Target, Genomic island protein from Bartonella (the sequence may be one domain of it): MADYLPQPLQGRNLHTQQVSFLRLNFSYQDKENALKIGILPRGALITSIKVFVKTAFSDTKVKIGCTAGGNEFGEAEIKQQAVKEVKPTNQKEFIPYDEELTLYAKADKTVQAGQASIVVEFVTNH
Starting binder, a minibinder of 85 residues: ESFMEVAEEILSKMKSKRIGRMMFNNLLNMKEKGESAREMFFTMDDLMDYLKRKGMSVELLERLIDALMEDDEEYREYFKRKLAQ

Structure prediction before any mutation:
Amino acid sequence: MADYLPQPLQGRNLHTQQVSFLRLNFSYQDKENALKIGILPRGALITSIKVFVKTAFSDTKVKIGCTAGGNEFGEAEIKQQAVKEVKPTNQKEFIPYDEELTLYAKADKTVQAGQASIVVEFVTNH
Amino acid sequence: ESFMEVAEEILSKMKSKRIGRMMFNNLLNMKEKGESAREMFFTMDDLMDYLKRKGMSVELLERLIDALMEDDEEYREYFKRKLAQ
């Protein structure tokens, strides 16, 4: 394997970058108006947002944003067992923020079944 | 006075406007879609906490509450009590 691994090279202090993840597991039983995925530290660069749908939510979307109930980072349909990538309509939303940023998820319907995980990958310079 | 007039005045006093502007835009979109104060409650609660942490005056925040929730006295009273804490 000639591919670069994301881990720092041995014997060098690459403390300018660190790959980290936020993870939220949720189901149809989570009835909050907005679920907190986690907190991005100042300057974090989001490199991907994925939704791993284990059990389908009938005819449902999940919104991902930085405001409670918002969709600033996009939406994903979670009606099929699948892995969905969330793509923002405005790529400026992935430009690092100069303060902490809370990420939220909200399903757009109440249903009788469904289970998924949201994974946000990000990098930091410290 | 309109919600956006108060919102722009608040933004003019902030060092960083990006998150605040997104929160204001989210609330405006919900209002324009006809969502009630009950439906906007958590979004408004999040915004009020954020603006309070940024040191916005109680006067400005009360003007914002009045502009957004003019027909919802119970929710206006809730947010105004929260500001007094």

The structures and the outcomes here are all computed: a "better binder" is one whose modelled interface looks better, and no experiment backs any of it.

The site on the target is mostly loops, with some strand and a little helix. One stretch runs from Glu32 to Ala34, another from Cys66 to Gly70 with Glu72 close by, and a third from Ile95 to Glu100. The strand residues Lys63, Leu101, Tyr104 and Lys106 and the helix residues Lys92 and Glu93 complete it. Acidic groups, lysines, an aromatic ring and exposed backbone all lie within reach. The binder meets this surface mainly with its helices 2 and 3, plus Ser16 in the loop before helix 2.

## Step 1: M22R

Q: The binder's Met22 lies on helix 2, facing the target. What happens when it becomes arginine?

A: The variant far outperforms the starting design in silico and becomes the best design so far. Met22 packs on the target's Cys66 and Tyr97. Arg22 still packs on Cys66, and it adds a salt bridge with Glu93 and an H-bond to Tyr97. Elsewhere, the binder's Ser16 gains an H-bond to Glu99, while Tyr50 loses its packing there. The likely reason for the gain is charge: a positive side chain now faces an acidic one.

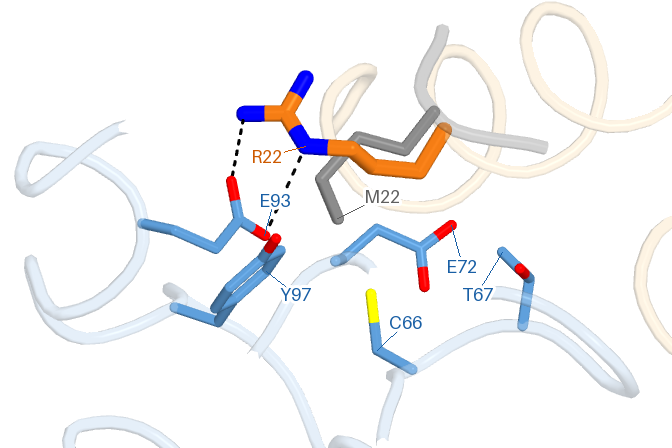
Close-up of M22R, with the old side chain in gray, the new one in orange and target residues including Glu93, Tyr97 and Cys66 in blue. Here and below, any dashes link polar atoms that lie close in one sampled model; some don't hold up in repeat predictions, and the text doesn't count them.

## Step 2: R38K/F42E/T43G

Q: Three substitutions fall together on helix 3: Arg38 to lysine, Phe42 to glutamate and Thr43 to glycine. Is the trio favored?

A: It is favored by the calculation over the best design so far, and all three substitutions are carried forward. Phe42 packs on the target's Asn33. Glu42 packs on Asn33 and Ala34, H-bonds to the backbone of Ala34 and forms a salt bridge with Lys106. Gly43 gives up the H-bond that Thr43 makes to the backbone of Ala68, and residue 38 has no steady contact either way. Opposite charges at Glu42 and Lys106 may account for the gain, but the three are not tested apart.

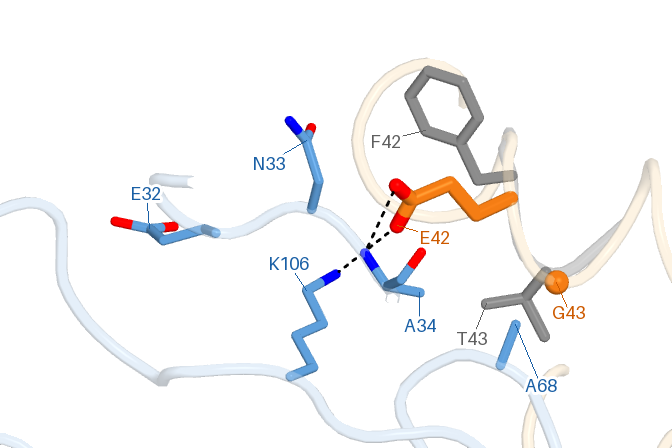
Close-up of F42E and T43G, with target residues Glu32, Asn33, Ala34, Ala68 and Lys106.

## Step 3: I19M/M23Q/N26S

Q: Three helix 2 residues change at once: Ile19 to methionine, Met23 to glutamine and Asn26 to serine. How does the variant compare?

A: Predicted affinity decreases sharply, so the best design so far stays. In that design, Ile19 packs on the target's Tyr97, Glu99 and Leu101, Met23 packs on Thr67, and Asn26 packs on Thr67 and H-bonds to it and to the backbone of Ala68. The model cannot place the variant reliably, so there are no new contacts to compare, and the trio does not show which substitution does the harm.

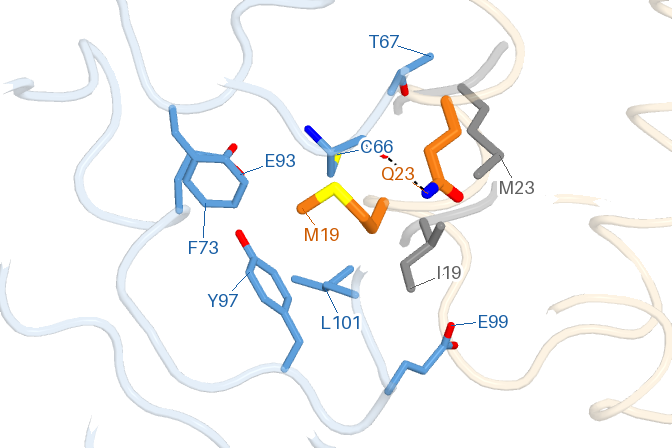
Close-up of I19M and M23Q, with target residues including Cys66, Thr67, Tyr97, Glu99 and Leu101.

## Step 4: N26S

Q: Now Asn26 on helix 2 becomes serine with nothing else changed. Does the design gain or lose?

A: It is a poorer predicted binder than the best design so far, and Asn26 stays. Ser26 keeps both the packing on the target's Thr67 and the H-bond to it, but the H-bond to the backbone of Ala68 is gone. Serine is shorter than asparagine, which may be why it no longer reaches that second partner.

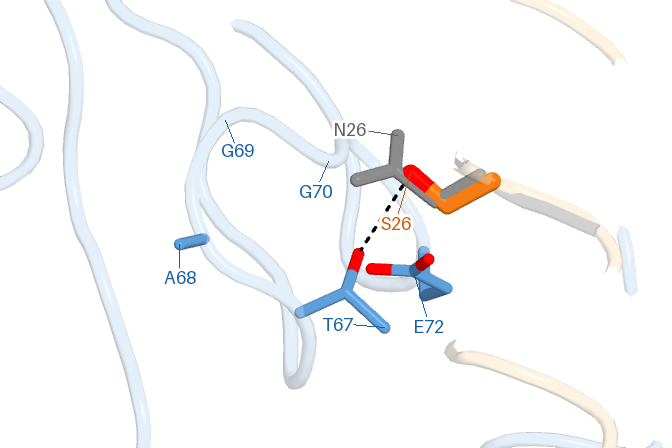
Close-up of N26S, with target residues Thr67, Ala68, Gly69, Gly70 and Glu72.

## Step 5: N26S/D46S/K54R

Q: The same serine at 26 is tried with two helix 3 substitutions, Asp46 to serine and Lys54 to arginine. What is the result?

A: This combination outperforms the best design so far in silico, and all three substitutions are carried forward. Ser26 packs on the target's Thr67 and now H-bonds to Glu72. Asp46 packs on Tyr104 and H-bonds to it; Ser46 packs on Tyr104 and Ala68 and H-bonds to the backbone of Ala68. Arg54 keeps the salt bridge that Lys54 makes with Glu99. Ser46 may make up for the Ala68 contact lost with Asn26. That would fit serine at 26 scoring poorly alone, though D46S and K54R are not separated.

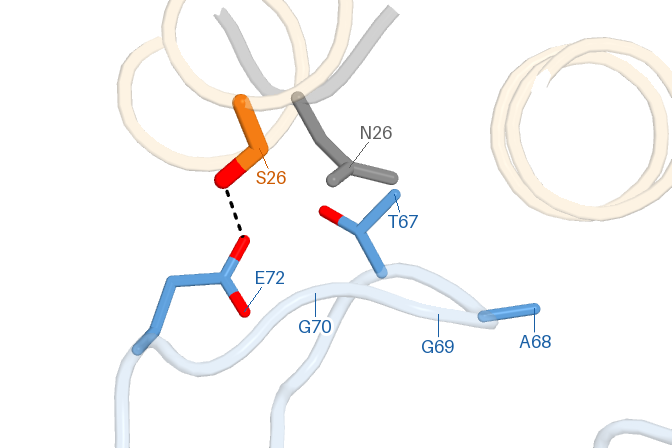
Close-up of N26S in the triple variant, with target residues Thr67, Ala68, Gly69, Gly70 and Glu72.

## Step 6: S26T/M30Q/E39L

Q: Ser26 becomes threonine and Met30 glutamine on helix 2, while Glu39 on helix 3 becomes leucine. Does the binder hold its place?

A: It does not, and the variant is predicted to bind far more weakly than the best design so far, which stays. The model sets the binder differently on the target, and none of the three new residues makes a steady contact. What disappears is Ser26's packing on Thr67 and H-bond to Glu72, Met30's packing on Gly69, and Glu39's salt bridge with Lys63. Leucine has no charge to offer that lysine, which may contribute, but the substitutions cannot be told apart.

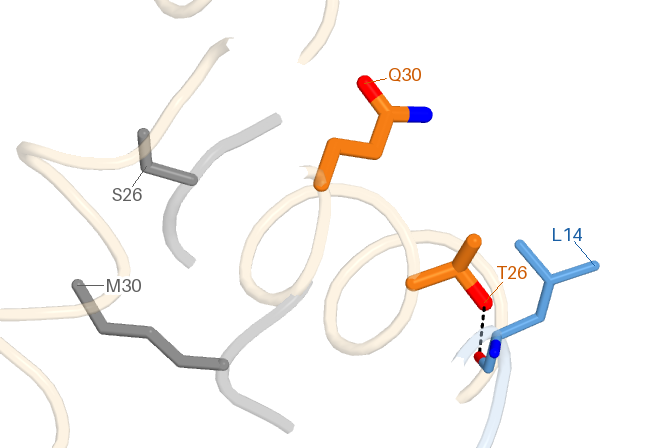
Close-up of S26T and M30Q, with the old binder laid onto the new pose and the target's Leu14 drawn.

## Step 7: F41A/M56I/E70P

Q: Phe41 on helix 3 becomes alanine, and two loop residues change, Met56 to isoleucine and Glu70 to proline. Do they matter?

A: The variant is a better predicted binder than the best design so far, and all three substitutions are carried forward. None of these positions steadily touches the target, before or after. The recorded shifts lie elsewhere and look unhelpful if anything: Met30 loses its packing on Gly69, and the binder's Lys38 comes close to Lys106, which has the same charge. The contacts do not explain the gain.

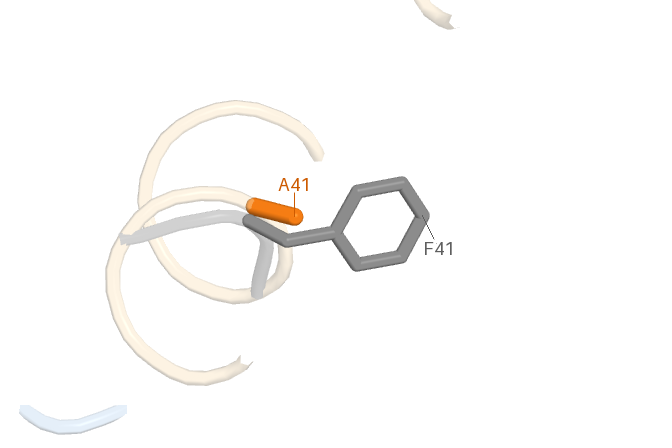
Close-up of F41A, where no target residue is close enough to be drawn.

## Step 8: R22M/M23K/S26N

Q: On helix 2, Arg22 becomes methionine, Met23 lysine and Ser26 asparagine. Where does this leave the design?

A: Far behind: the calculation strongly disfavors it, and the best design so far stays. Met22 packs on the target's Cys66, Glu72 and Tyr97 but cannot replace Arg22's salt bridge with Glu93. Lys23 trades packing on Cys66 and Thr67 for an H-bond to the backbone of Cys66. Asn26 keeps its packing on Thr67 and loses the H-bond to Glu72. The lost charge pair at Glu93 is a plausible part of the fall, in line with the gain when arginine first enters at 22, but three changes are mixed here.

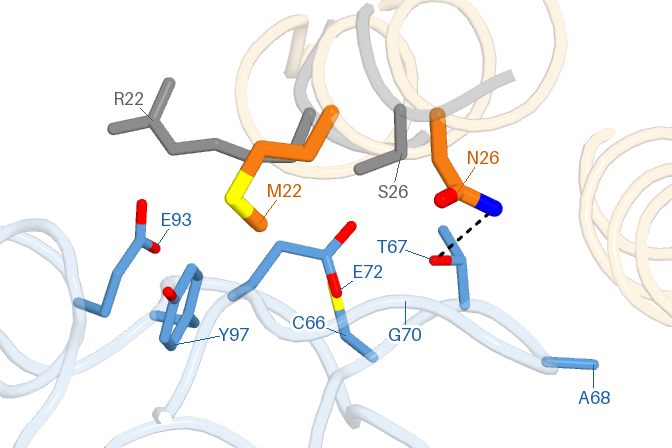
Close-up of R22M and S26N, with target residues including Cys66, Thr67, Glu72, Glu93 and Tyr97.

## Step 9: R18I/M23W/S26N

Q: Arg18 becomes isoleucine, Met23 tryptophan and Ser26 asparagine, all on helix 2. Is this variant favored?

A: No, it underperforms the best design so far in silico by a wide margin, and that design stays. There, Arg18 H-bonds to the target backbone at Lys92, Ile95 and Pro96 and packs on Ile95 and Tyr97. The variant has no dependable modelled placement. Isoleucine's side chain cannot form H-bonds, so losing Arg18 probably hurts, yet the other two substitutions may share the blame.

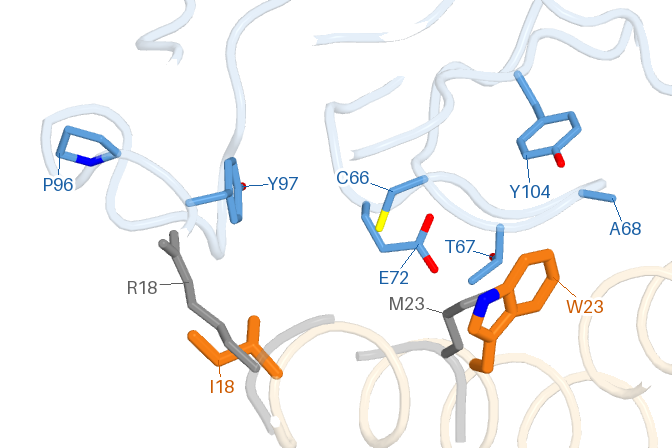
Close-up of R18I and M23W, with target residues including Cys66, Thr67, Pro96, Tyr97 and Tyr104.

## Step 10: I19V

Q: Ile19 on helix 2 is trimmed to valine, alone. How much does that change?

A: Hardly anything: predicted affinity stays about level, and the best design so far keeps Ile19. Val19 packs on the same target residues, Tyr97, Glu99 and Leu101. The two side chains are both nonpolar and close in size, which probably explains the tie. Small contacts also appear elsewhere, with Met30 on Gly69 and Glu35 pairing with Lys63, without a visible benefit.

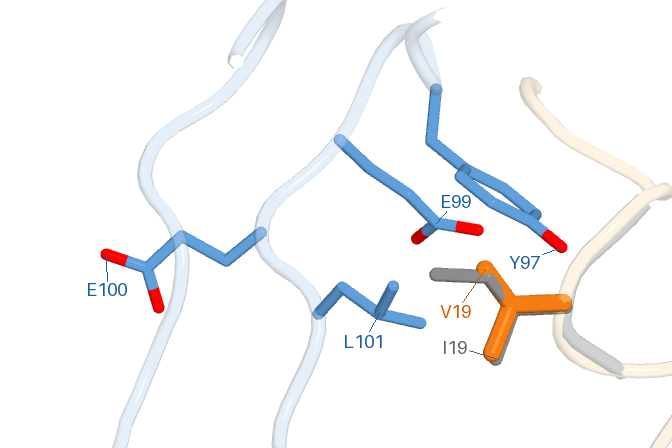
Close-up of I19V, with target residues Tyr97, Glu99, Glu100 and Leu101.

## Step 11: S16E/K38R/E42K

Q: Ser16, in the loop before helix 2, becomes glutamate, while on helix 3 Lys38 becomes arginine and Glu42 lysine. How does the trio fare?

A: It is predicted to bind far more weakly than the best design so far, which stays. In that design, Ser16 H-bonds to the target's Asp98 and packs on Glu99, Lys38 H-bonds to Asn33, and Glu42 holds Lys106 in a salt bridge and H-bonds to the backbone of Ala34. No reliable placement emerges for the variant. Two of the new charges would match those of their old partners, so repulsion is a reasonable suspect, though not an isolated one.

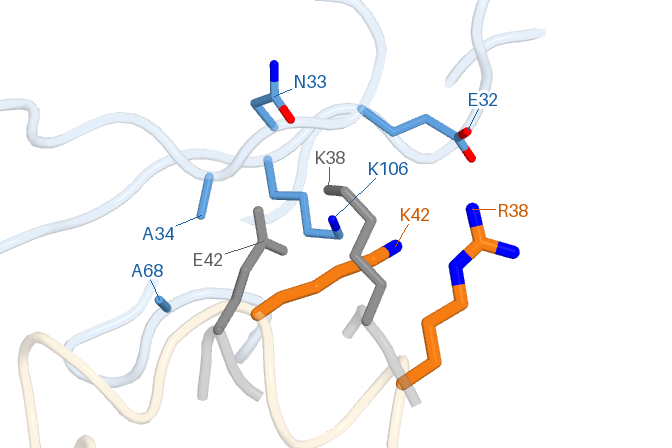
Close-up of E42K and K38R, laid onto the earlier design's pose, with target residues Glu32, Asn33, Ala34, Ala68 and Lys106.

## Step 12: S16Q/M30G/E35F

Q: Ser16 becomes glutamine, Met30 on helix 2 glycine and Glu35, in the loop between helices 2 and 3, phenylalanine. What does the calculation say?

A: It strongly disfavors the variant, and the best design so far stays. Of the three original residues, only Ser16 has firm contacts, an H-bond to the target's Asp98 and packing on Glu99. Met30 just grazes Ala68, Gly69 and Gly70, and Glu35 does the same to Lys63. The variant cannot be placed with confidence, and the old contacts do not explain so large a drop.

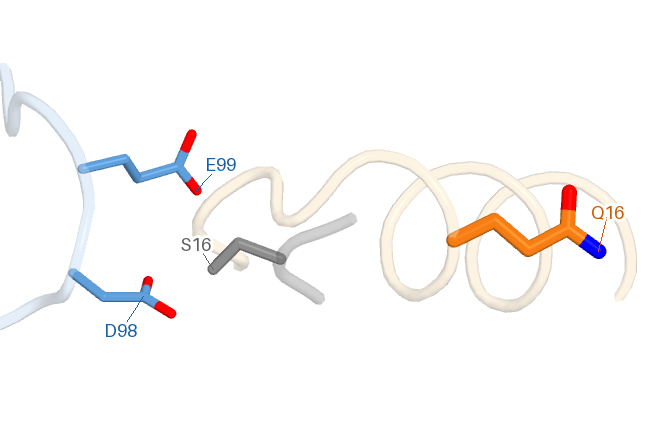
Close-up of S16Q, laid onto the earlier design's pose, with target residues Asp98 and Glu99.

## Step 13: S26N

Q: Ser26 on helix 2 returns to the original asparagine, this time alone. Better or worse?

A: Worse: it is a poorer predicted binder than the best design so far, and Ser26 stays. The contacts suggest otherwise. Asn26 keeps the packing on the target's Thr67 and the H-bond to Glu72, and adds an H-bond to Thr67. The binder's Arg53 and Arg54 also gain H-bonds, to Thr102 and to the backbone of Glu100. Nothing in this list explains the loss.

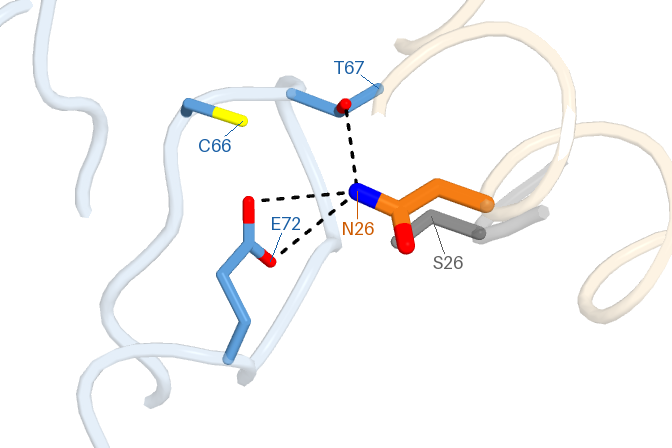
Close-up of S26N, with target residues Cys66, Thr67 and Glu72.

## Step 14: S16K

Q: Ser16, in the loop before helix 2, becomes lysine on its own. Does a positive charge help here?

A: Not noticeably: the variant performs about the same in silico, and the best design so far keeps Ser16. Lys16 packs on the target's Asp98 and Glu99 and H-bonds to the backbone of Asp98, whereas Ser16 H-bonds to Asp98 and packs on Glu99. Lys16 also sits near the target's Arg42. That like charge may offset what the acidic neighbors offer.

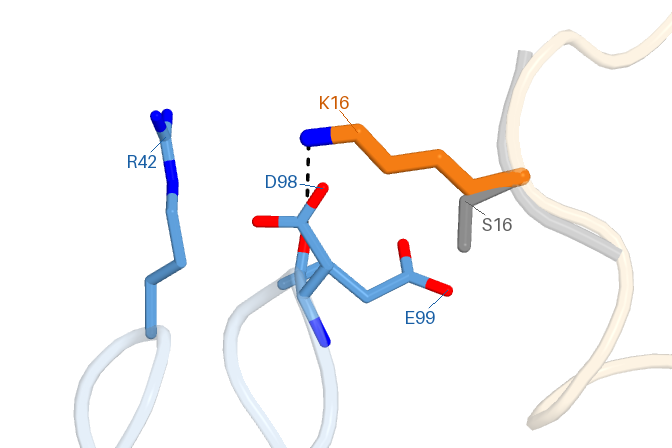
Close-up of S16K, with target residues Arg42, Asp98 and Glu99.

## Step 15: M23R/S26G/E42D

Q: Met23 becomes arginine and Ser26 glycine on helix 2, and Glu42 on helix 3 becomes aspartate. Can the interface absorb this?

A: Predicted affinity decreases sharply, and the best design so far stays. The model finds no trustworthy placement. At stake are Met23's packing on the target's Cys66 and Thr67, Ser26's H-bond to Glu72, and Glu42's links to Lys106 and the backbone of Ala34. Aspartate keeps the negative charge but is shorter, so it may not reach as well. The trio leaves that unproven.

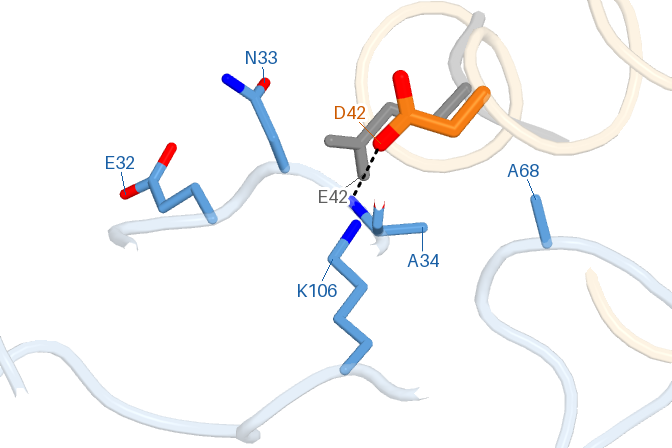
Close-up of E42D, with target residues Glu32, Asn33, Ala34, Ala68 and Lys106.

## Step 16: S26G/K38E/E42K

Q: Ser26 becomes glycine, and two charges on helix 3 are reversed, Lys38 to glutamate and Glu42 to lysine. What follows?

A: The variant far underperforms the best design so far in silico, and that design stays. Lys42 packs only on the target's Asn33, without the salt bridge to Lys106 or the H-bond to the backbone of Ala34. Glu38 finds no steady partner, and Gly26 just brushes Thr67 and Glu72. The binder's Glu39 picks up a salt bridge with Lys106, evidently not enough to compensate. Putting lysine at 42 near another lysine is a likely cost, though a shared one.

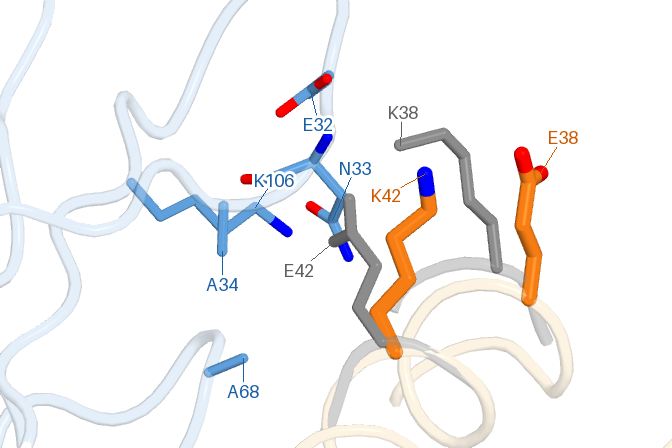
Close-up of E42K and K38E, with target residues Glu32, Asn33, Ala34, Ala68 and Lys106.

## Step 17: S46L

Q: Ser46 on helix 3 becomes leucine, with nothing else changed. Does a larger nonpolar side chain pay off?

A: It is predicted to bind far more weakly, so the best design so far keeps Ser46. Leu46 packs on the target's Ala34, Ala68 and Tyr104, a wider reach than Ser46 has, but the H-bond to the backbone of Ala68 is lost. On helix 2, Arg18 loses its H-bond to the backbone of Pro96 and its packing on Ile95, and Met23 lets go of Cys66. Leucine's bulk may push the helices out of their best fit.

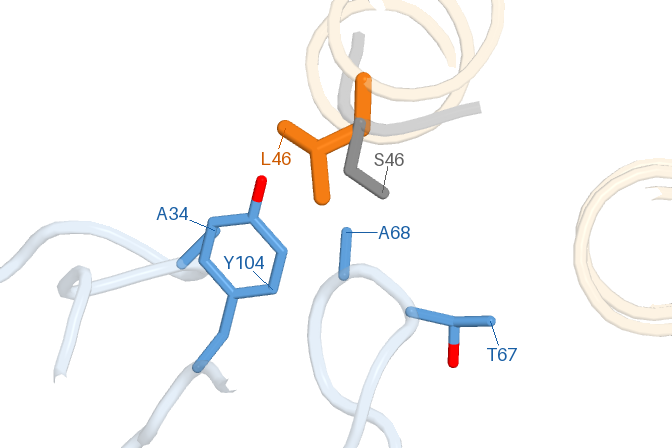
Close-up of S46L, with target residues Ala34, Thr67, Ala68 and Tyr104.

## Step 18: I19M/M23F/E42L

Q: Ile19 becomes methionine and Met23 phenylalanine on helix 2, and Glu42 on helix 3 becomes leucine. How does this compare?

A: The calculation disfavors it by a large margin, and the best design so far stays. No placement of the variant can be relied on. Leu42 cannot form the salt bridge that Glu42 makes with the target's Lys106, which probably contributes, but the changes at 19 and 23 are not separated from it.

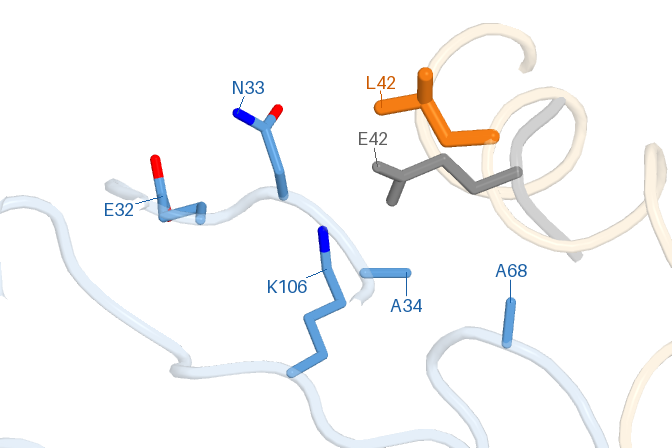
Close-up of E42L, laid onto the earlier design's pose, with target residues Glu32, Asn33, Ala34, Ala68 and Lys106.

## The design that remains

The overall best is the design from step 7. It carries M22R, R38K/F42E/T43G, N26S/D46S/K54R and F41A/M56I/E70P, and it is a far better predicted binder than the starting design.

Final binder: ESFMEVAEEILSKMKSKRIGRRMFNSLLNMKEKGESAKEMAEGMDSLMDYLKRRGISVELLERLIDALMPDDEEYREYFKRKLAQ

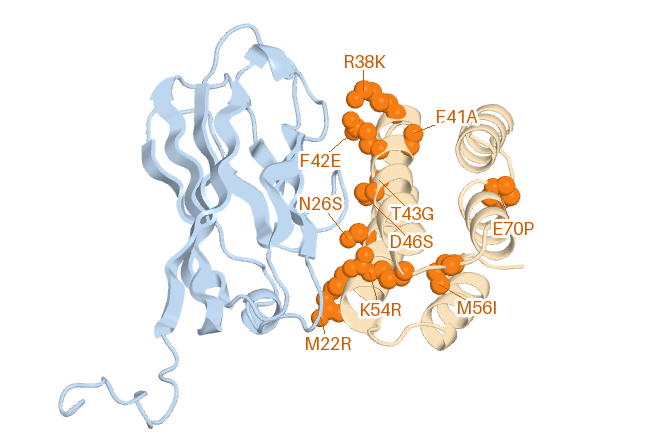
The whole final complex, with the target in pale blue, the binder in pale orange and the side chains that differ from the start as orange spheres.

## What this target wants from a binder

Q: Which positions carry the interface, what does each need, and what should be avoided?

A: On helix 2, the predictions favor arginine at 22, opposite the target's Glu93; this is the clearest gain from a single substitution. Arginine at 18 reaches the target backbone around Lys92 to Pro96, and its one replacement fails in a mixed trio. Position 19 accepts isoleucine or valine against Tyr97 and Leu101. Methionine at 23 is the safe choice, since every replacement falls within a losing group, though none is tested alone. At 26 the best residue depends on its surroundings: asparagine wins beside Asp46, serine once Ser46 and Arg54 are present.

On helix 3, the predictions favor glutamate at 42, near Lys106 and the backbone of Ala34. Lysine, aspartate and leucine there all appear in losing groups. Position 46 suits a small polar residue, and leucine is clearly disfavored. A positive residue at 54 pairs with Glu99. In the loop before helix 2, serine and lysine at 16 do equally well.

The broad advice is to match charge to charge, keep side chains that H-bond to exposed target backbone, and be wary of adding bulk where the helices already fit. Contacts alone are an imperfect guide: step 7 gains without touching the target, and step 13 loses while its contacts seem to improve.